Designing an antibody against an Empedobacter DUF6520 protein

The target is a DUF6520 family protein from Empedobacter, possibly a single domain of it: MKTNFKQIILPAVIIMMGTGAAFATNQAKQNESKLAIVPGYIYNTELKSCEEVRMCSTEGNEICTLNDLPTGQQVFDLNNPGEFNTCSTILFKP

The starting binder is an antibody Fv, with heavy and light variable domains: VH: QVQLVESGGGLVQPGGSLRLSCAASGFEFRYRSMSWVRQAPGKGLEWVSAIESDGDNTYYADSVKGRFTISRDNSKNTLYLQMNSLRAEDTAVYYCARIVKLLRGRIPTLVWGQGTLVTVSS VL: QSALTQPASVSGSPGQSITISCTGTSSDIGGYDNVSWYQQHPGKAPKLMIYGVSRRPSGVSNRFSGSKSGNTASLTISGLQAGDEADYYCSSYVYSEKKFVFGTGTKVEIK

The predicted pose of the binder on its target:
Amino acid sequence: MKTNFKQIILPAVIIMMGTGAAFATNQAKQNESKLAIVPGYIYNTELKSCEEVRMCSTEGNEICTLNDLPTGQQVFDLNNPGEFNTCSTILFKP
Amino acid sequence: QVQLVESGGGLVQPGGSLRLSCAASGFEFRYRSMSWVRQAPGKGLEWVSAIESDGDNTYYADSVKGRFTISRDNSKNTLYLQMNSLRAEDTAVYYCARIVKLLRGRIPTLVWGQGTLVTVSS
Amino acid sequence: QSALTQPASVSGSPGQSITISCTGTSSDIGGYDNVSWYQQHPGKAPKLMIYGVSRRPSGVSNRFSGSKSGNTASLTISGLQAGDEADYYCSSYVYSEKKFVFGTGTKVEIK
Repeated sequence: MKTNFKQIILPAVIIMMGTGAAFATNQAKQNESKLAIVPGYIYNTELKSCEEVRMCSTEGNEICTLNDLPTGQQVFDLNNPGEFNTCSTILFKP
Repeated sequence: QVQLVESGGGLVQPGGSLRLSCAASGFEFRYRSMSWVRQAPGKGLEWVSAIESDGDNTYYADSVKGRFTISRDNSKNTLYLQMNSLRAEDTAVYYCARIVKLLRGRIPTLVWGQGTLVTVSS
Repeated sequence: QSALTQPASVSGSPGQSITISCTGTSSDIGGYDNVSWYQQHPGKAPKLMIYGVSRRPSGVSNRFSGSKSGNTASLTISGLQAGDEADYYCSSYVYSEKKFVFGTGTKVEIK
């Protein structure tokens, strides 16, 4: 019975989260991980996709840049979880 | 404009040692995981080793574990492979590769250097 | 770690389409969308042709397409040209071991 439920969420959620236990764990981790340090991205023109390049913070006073300087190439979060070719959501220096 | 240039290959006797270098440019080396992949003459590709950006987390194929050591110097934008206790079967072209992480790290893929030949022979 | 299984060779005539298979397990190809394909001409480094099962980098012709079903990934080359003669390798990533795995390689021949 529960195996069919796992198939329903198979594409991204199961791969990213695993089983139904992973679903419960994901909700428990919501307050710890999603408010702090996350992967940051720049658009890779060769691959036509946002490439993870460093870790950034979801909070802060200074923008996340590739070289830690305010004049450096800005590093962003993905705009949408399922869309990997647009990354312009602002992130901050960790 | 990304470039990976391997050096340090050559002829070495069985049981000997050799250190390979990979000079990186055109990207922020200090934030990127790196890998070594090899190809014996006339054979397929074999993954050898990987190292995370901080240099602390390293991974090895079973065939080289205990004999090879991957390392990096982020201040010099250089990846290294120390190869000890070399055997004839280690004869290969060794490629440096940059690991490109897409989809929040769920699609790691490789972008390759030019390769350097290591020959282990009496 | 066992290599992913590919046919040793595949051949076709100019202008035809061919498909190269790459079979692994639920721990690699079957479990995740992390398949890449590399083209290698003699004496040259591998070149990335497909990543993420089906995505093409800039400069890679749309004659190259990728897909997967279950534990088998496929690379299809349509409109075969002489420049397509090369060795082709699939790869995947084994997350539990943080290791890459390569296919056994396929030589594409144009008759």

The site of interest covers target strand residues P39, Y41, N44 and K48 through R54, plus loop residues T45 through L47, L66 through D68, D77, L78 and G82 through N85. Numbering runs sequentially along each chain and follows no antibody scheme. Every structure here, and every verdict on whether binding rises, falls or holds, comes from computation rather than measurement.

Each design is compared with the parent sequence, the best one so far. The first parent has no reliable modelled position on the target, so its contacts are unknown.

Problem: What happens when heavy-chain E28D shortens an acidic side chain in CDR-H1?

Solution: The mutation is predicted to diminish binding and is dropped. The antibody still cannot be placed reliably, so no contact explains the loss.

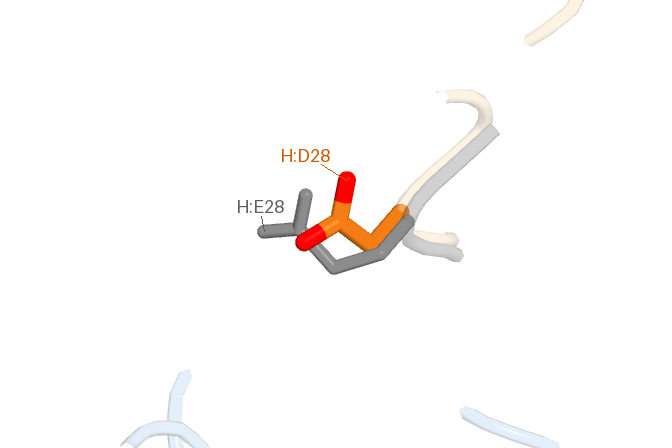
Heavy-chain E28D, with no target residue near enough to draw; close-ups show old side chains in gray, new ones in orange and target residues in blue. Each close-up shows one of several predicted models, with close polar atoms joined by dashes; the text follows the consensus of the predictions, so the two can differ.

Problem: How does CDR-H3 respond to heavy-chain V100K and R106F, which add a charge at one position and swap a charge for a ring at another?

Solution: The pair is predicted to destabilize the complex, and the parent stays. With the placement still uncertain, neither mutation can be singled out.

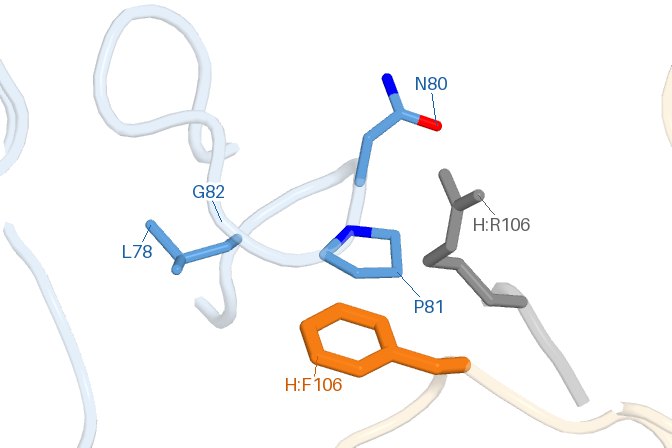
Heavy-chain R106F with target L78, N80, P81 and G82.

Problem: What if two glycines gain charged side chains, through heavy-chain G105D in CDR-H3 and light-chain G31K in CDR-L1?

Solution: Predicted binding falls, and both are discarded. Replacing glycine restricts a loop's backbone, but there is no dependable structure to show whether that matters here.

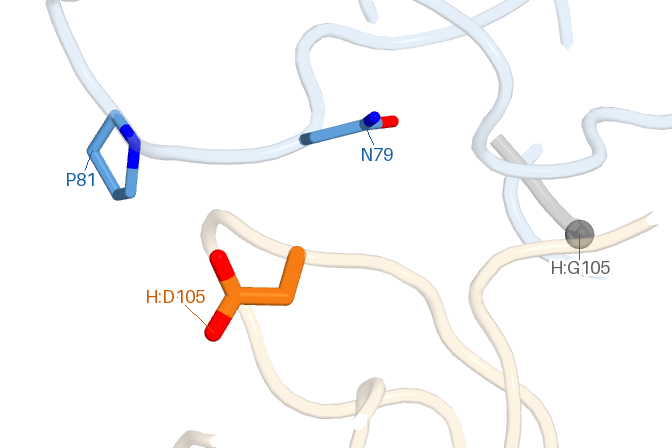
Heavy-chain G105D with target N79 and P81.

Problem: What comes of light-chain G31N and Y32F, which add an amide and remove a hydroxyl in CDR-L1?

Solution: Predicted binding is essentially unchanged, and the antibody's position remains unresolved. The parent is retained.

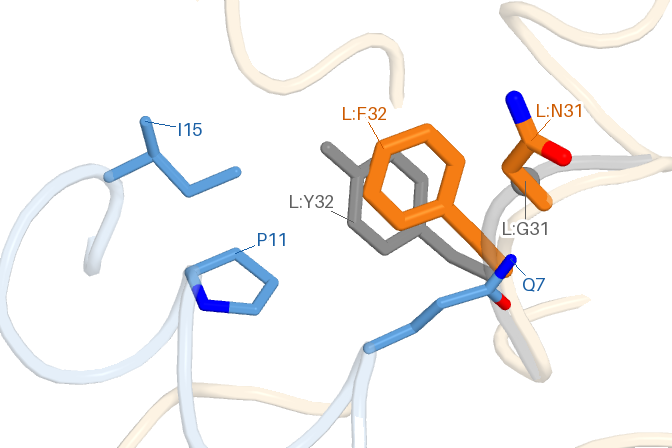
Light-chain G31N and Y32F with target Q7, P11 and I15.

Problem: Heavy-chain V100I lengthens a branched hydrophobic side chain in CDR-H3 by one carbon. What does that do?

Solution: It is predicted to stabilize the complex, and this design becomes the parent. The antibody now has a credible placement, with heavy-chain I100 against target L47 and E51. A nonpolar group plausibly suits the leucine and the glutamate's carbon stem, though the extra carbon may act through loop shape.

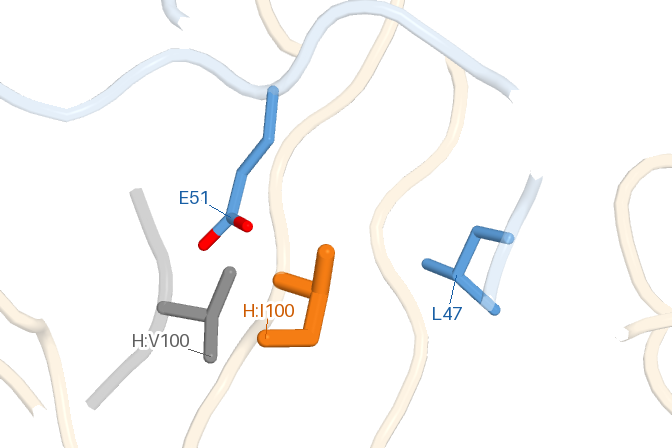
Heavy-chain V100I with target L47 and E51.

Problem: Heavy-chain L102, in CDR-H3, nestles among target L47, E51 and F84. How does the aromatic replacement L102F fare?

Solution: The modelled interface deteriorates sharply, so leucine stays. The antibody loses its defined position, perhaps because a broad, rigid ring cannot fit where leucine does.

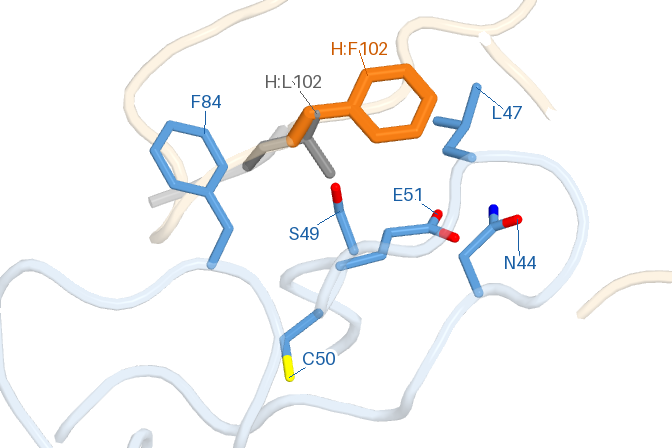
Heavy-chain L102F with target residues including L47, E51 and F84.

Problem: Heavy-chain R32, in CDR-H1, lies against target E51, forms a salt bridge with it and hydrogen bonds to the target E52 backbone. What does R32K change?

Solution: Predicted binding holds steady, and the parent is unchanged. Lysine loses the packing but keeps the salt bridge and hydrogen bond, suggesting that either positive side chain serves.

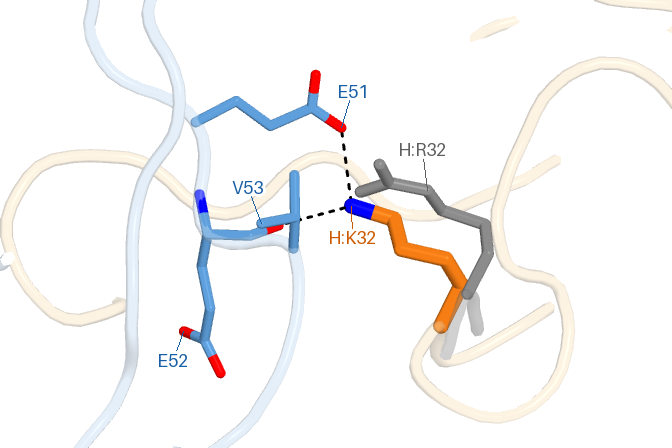
Heavy-chain R32K with target E51, E52 and V53.

Problem: Heavy-chain R104 makes a backbone hydrogen bond with target Y41 and touches target L78, while light-chain R55, in CDR-L2, rests on target F84. What follows from heavy-chain R104K with light-chain R55Y?

Solution: Together they are predicted to diminish binding, and neither is kept. The placement becomes uncertain. Either arginine's long reach could matter, but this design cannot separate them.

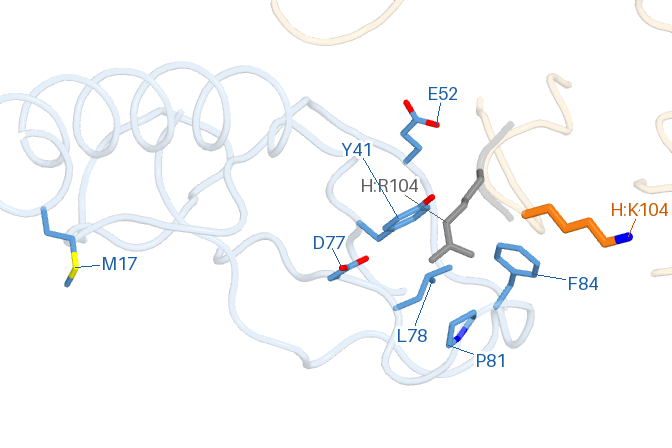
Heavy-chain R104K with target residues including Y41, D77 and L78.

Problem: What about light-chain R55G alone, removing the side chain that meets target F84?

Solution: The complex is predicted to be greatly destabilized, so the parent stands. No reliable placement survives. This position probably needs a side chain that reaches the target, and glycine may also loosen the loop.

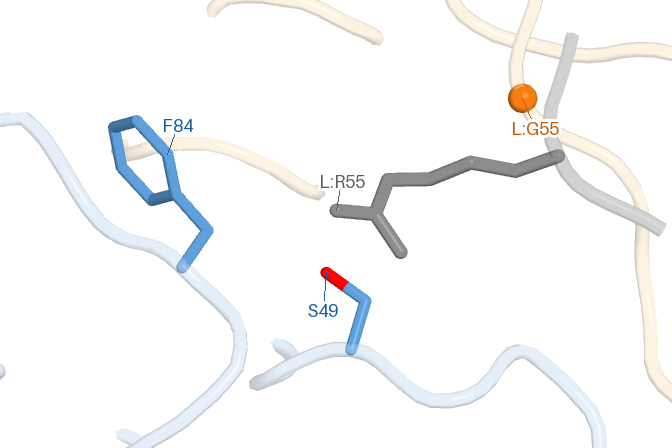
Light-chain R55G with target S49 and F84.

Problem: Light-chain Y51, a framework residue, packs against target L47 and hydrogen bonds to its backbone. What is the effect of Y51I?

Solution: The prediction hardly moves, and tyrosine stays. Isoleucine makes no lasting target contact, and heavy-chain I100 and L102 lose touch with target L47. However, light-chain R55 gains hydrogen bonds to target S49 and the K48 backbone, which may compensate.

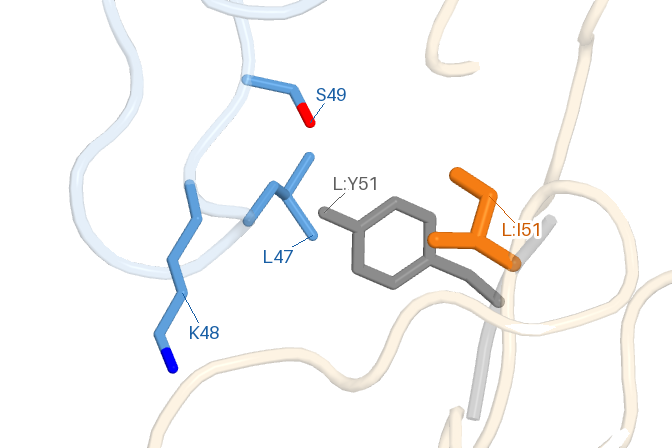
Light-chain Y51I with target L47, K48 and S49.

Problem: Heavy-chain I100 touches target L47 and E51, while heavy-chain P108 has no consistent target contact. How do I100V and P108A perform together?

Solution: The modelled interface improves greatly, and both pass into the new parent. Valine keeps the same partners, and alanine makes no stable contact. Heavy-chain L103 gains packing against target E83, while heavy-chain L102 leaves target L47.

Because I100V restores the original valine, this design differs from the start only by P108A. That points to the proline replacement as the source of the gain, perhaps by freeing CDR-H3 to take a better shape.

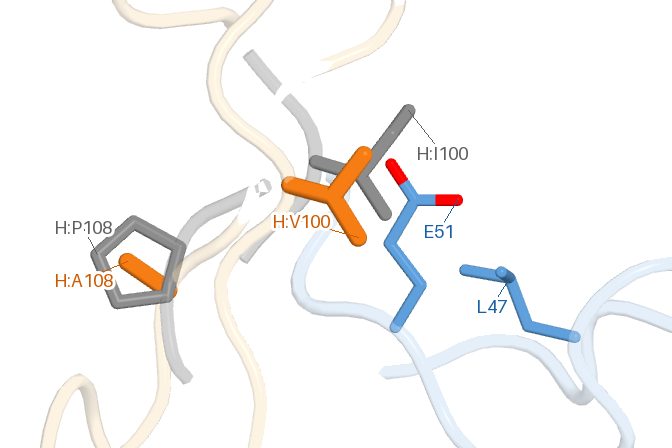
Heavy-chain I100V and P108A with target L47 and E51.

Problem: Heavy-chain D54, in CDR-H2, has no persistent contact with the target. What does D54S do?

Solution: It is predicted to destabilize the complex and is set aside. Serine makes no lasting contact either, so the contacts leave this result unexplained.

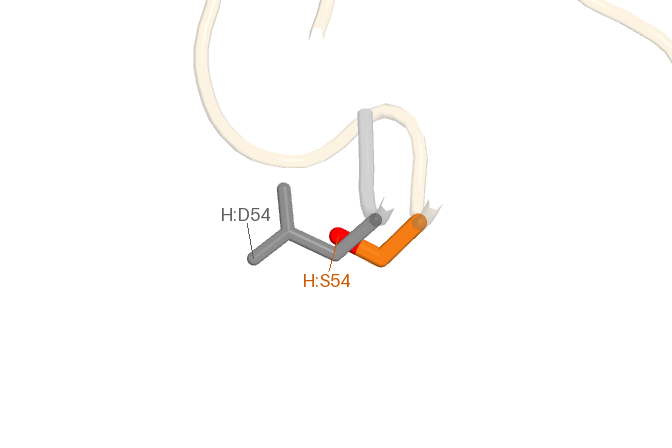
Heavy-chain D54S, with no target residue near enough to draw.

Problem: Light-chain R55 sits against target F84. What happens with R55K, which keeps the positive charge?

Solution: The modelled interface deteriorates, and arginine remains. Lysine still touches target F84, and heavy-chain Y31 picks up target L66, but light-chain Y51 loses its own contact with target F84. That loss may be the cost in this setting.

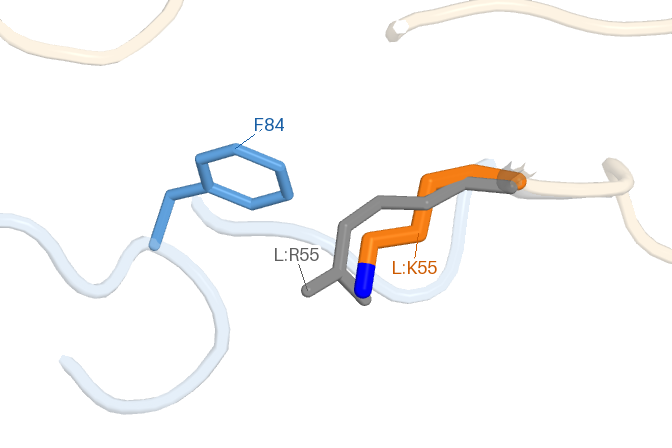
Light-chain R55K with target F84.

Problem: Light-chain N34 has no regular target contact, whereas light-chain Y51 now packs against target L47, S49 and F84 and hydrogen bonds to the L47 backbone. How does N34S with Y51L compare?

Solution: The pair is predicted to boost binding and is carried forward. Serine has no steady partner and leucine only grazes target L47, while heavy-chain L102 gains contact with target S49. Smaller light-chain residues may let CDR-H3 settle in, though neither mutation can claim the credit alone.

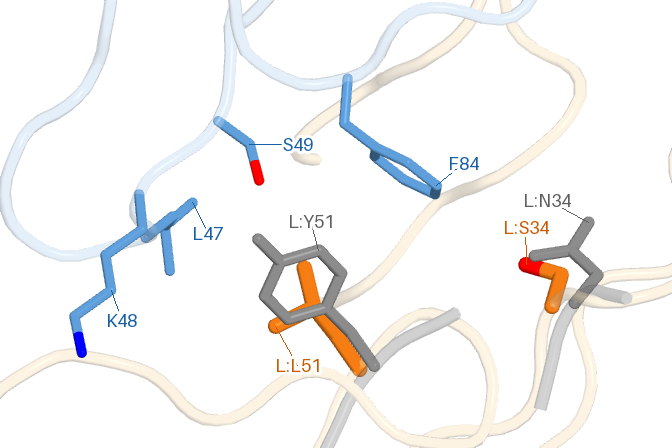
Light-chain N34S and Y51L with target L47, K48, S49 and F84.

Problem: Heavy-chain E28 leans on target L66, and heavy-chain L103 covers target G82, E83 and F84. What results from E28L with L103T?

Solution: Predicted binding weakens, so both are dropped. The new leucine still meets target L66, but threonine loses target E83, and heavy-chain L102 loses target E51. The shorter, more polar threonine may cover this loop poorly, although E28L could also contribute.

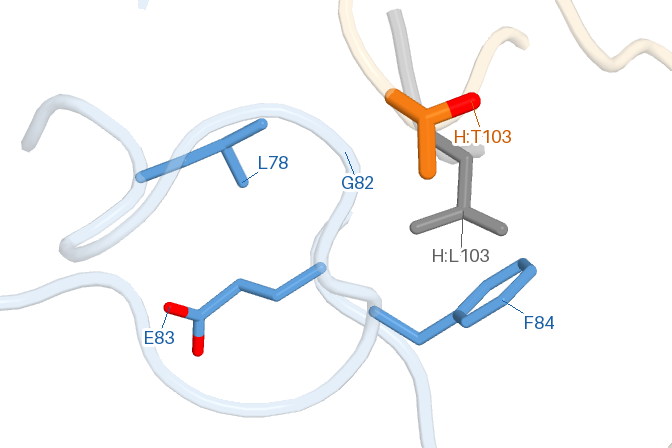
Heavy-chain L103T with target L78, G82, E83 and F84.

Problem: In the current parent, light-chain R55 hydrogen bonds to target S49 and the K48 backbone, and touches target F84. What does R55K do here?

Solution: This time it is predicted to stabilize the complex, and it joins the parent sequence. Lysine keeps the backbone bond, packs against target K48 and hydrogen bonds to target N85, giving up target S49 and F84. Heavy-chain Y31 gains target V53, while heavy-chain L102 and L103 lose target E51 and F84, respectively.

Only light-chain N34S and Y51L separate this background from the earlier attempt. They probably let lysine reach different partners.

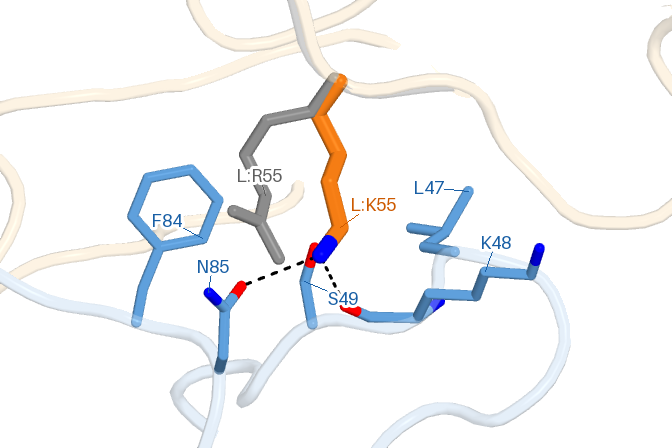
Light-chain R55K with target residues including K48, S49, F84 and N85.

Problem: Heavy-chain R32 now forms a salt bridge with target E51 and touches target V53. How does R32K behave in this background?

Solution: It is predicted to leave binding about the same, and arginine stays. Lysine preserves the salt bridge and trades target V53 for a hydrogen bond to the target E52 backbone. Again, the charge seems to be what counts.

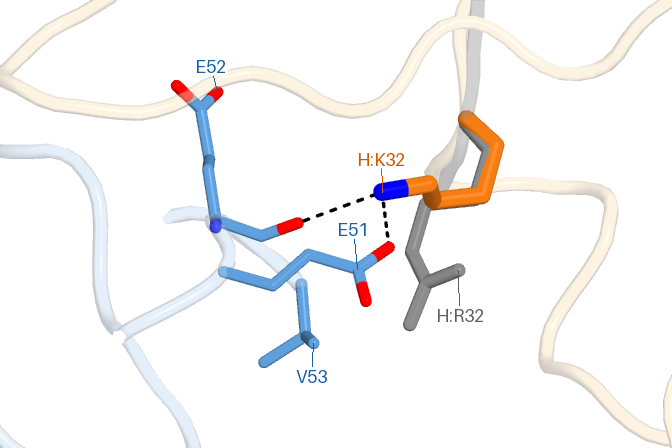
Heavy-chain R32K with target E51, E52 and V53.

Problem: Heavy-chain Y31 lies against target V53 and R54 and hydrogen bonds to the latter, while heavy-chain L102 touches target S49 and F84. What do Y31R and L102M bring?

Solution: The modelled interface is neither clearly better nor worse, so the parent is kept. Arginine packs against target V53, R54 and L66, adding a salt bridge to target D68 and a hydrogen bond to the L66 backbone, but it sits near the like charge of target R54. Methionine retains only target F84. Among other shifts, heavy-chain R104 loses a salt bridge to target D77. Gains and losses may simply cancel.

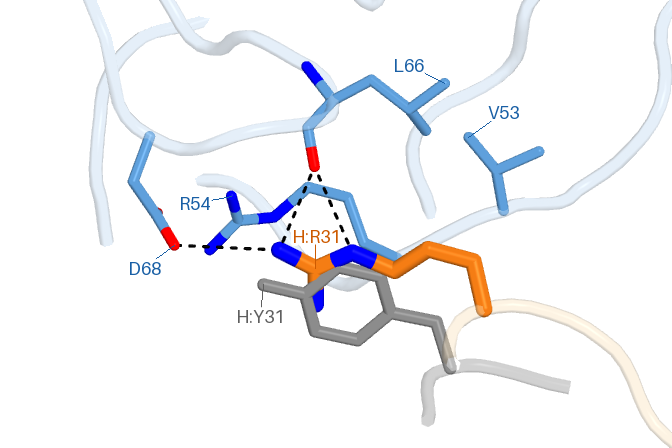
Heavy-chain Y31R with target V53, R54, L66 and D68.

The best design overall carries heavy-chain P108A and light-chain N34S, Y51L and R55K: VH: QVQLVESGGGLVQPGGSLRLSCAASGFEFRYRSMSWVRQAPGKGLEWVSAIESDGDNTYYADSVKGRFTISRDNSKNTLYLQMNSLRAEDTAVYYCARIVKLLRGRIATLVWGQGTLVTVSS VL: QSALTQPASVSGSPGQSITISCTGTSSDIGGYDSVSWYQQHPGKAPKLMILGVSKRPSGVSNRFSGSKSGNTASLTISGLQAGDEADYYCSSYVYSEKKFVFGTGTKVEIK

It is predicted to bind far better than the start, with a confidently modelled interface.

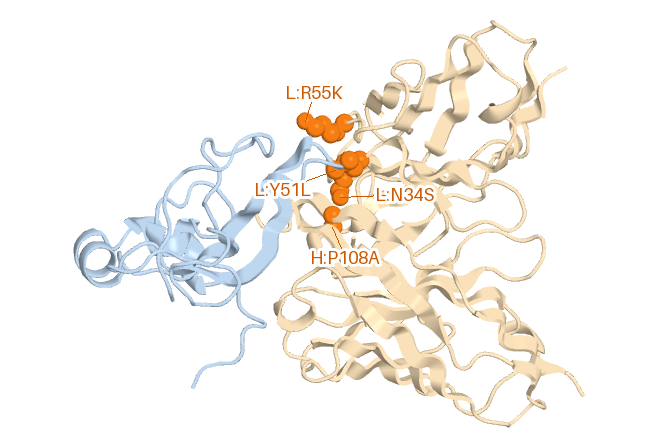
The final complex, with the target in pale blue, the binder in pale orange and side chains that differ from the start as orange spheres.

The predictions favor a binder that pairs positive charges with the target's acids and lays aliphatic side chains over its nonpolar patches. Heavy-chain R32 and R98 form salt bridges with target E51, and lysine also serves at heavy-chain 32. Heavy-chain R104 pairs with target D77 and contacts Y41 and L78. Heavy-chain V100 covers target L47, heavy-chain L102 and I107 meet target F84, and heavy-chain L103 rests on target G82 and E83. Heavy-chain K101 bonds backbone to backbone with target E52, while heavy-chain Y31 and E28 extend the interface to target V53, R54 and L66.

On the light chain, the models favor a long, positive side chain at 55, with lysine reaching target K48 and N85 once S34 and L51 are present. Light-chain P57 and S58 hold the target's T45 to L47 loop. Some of these contacts, including those two and heavy-chain R98, K101 and I107, are never tested by mutation.

The predictions argue most strongly against phenylalanine at heavy-chain 102 and glycine at light-chain 55. They also prefer alanine to proline at heavy-chain 108 and aspartate to serine at heavy-chain 54, even though neither position makes steady contact with the target.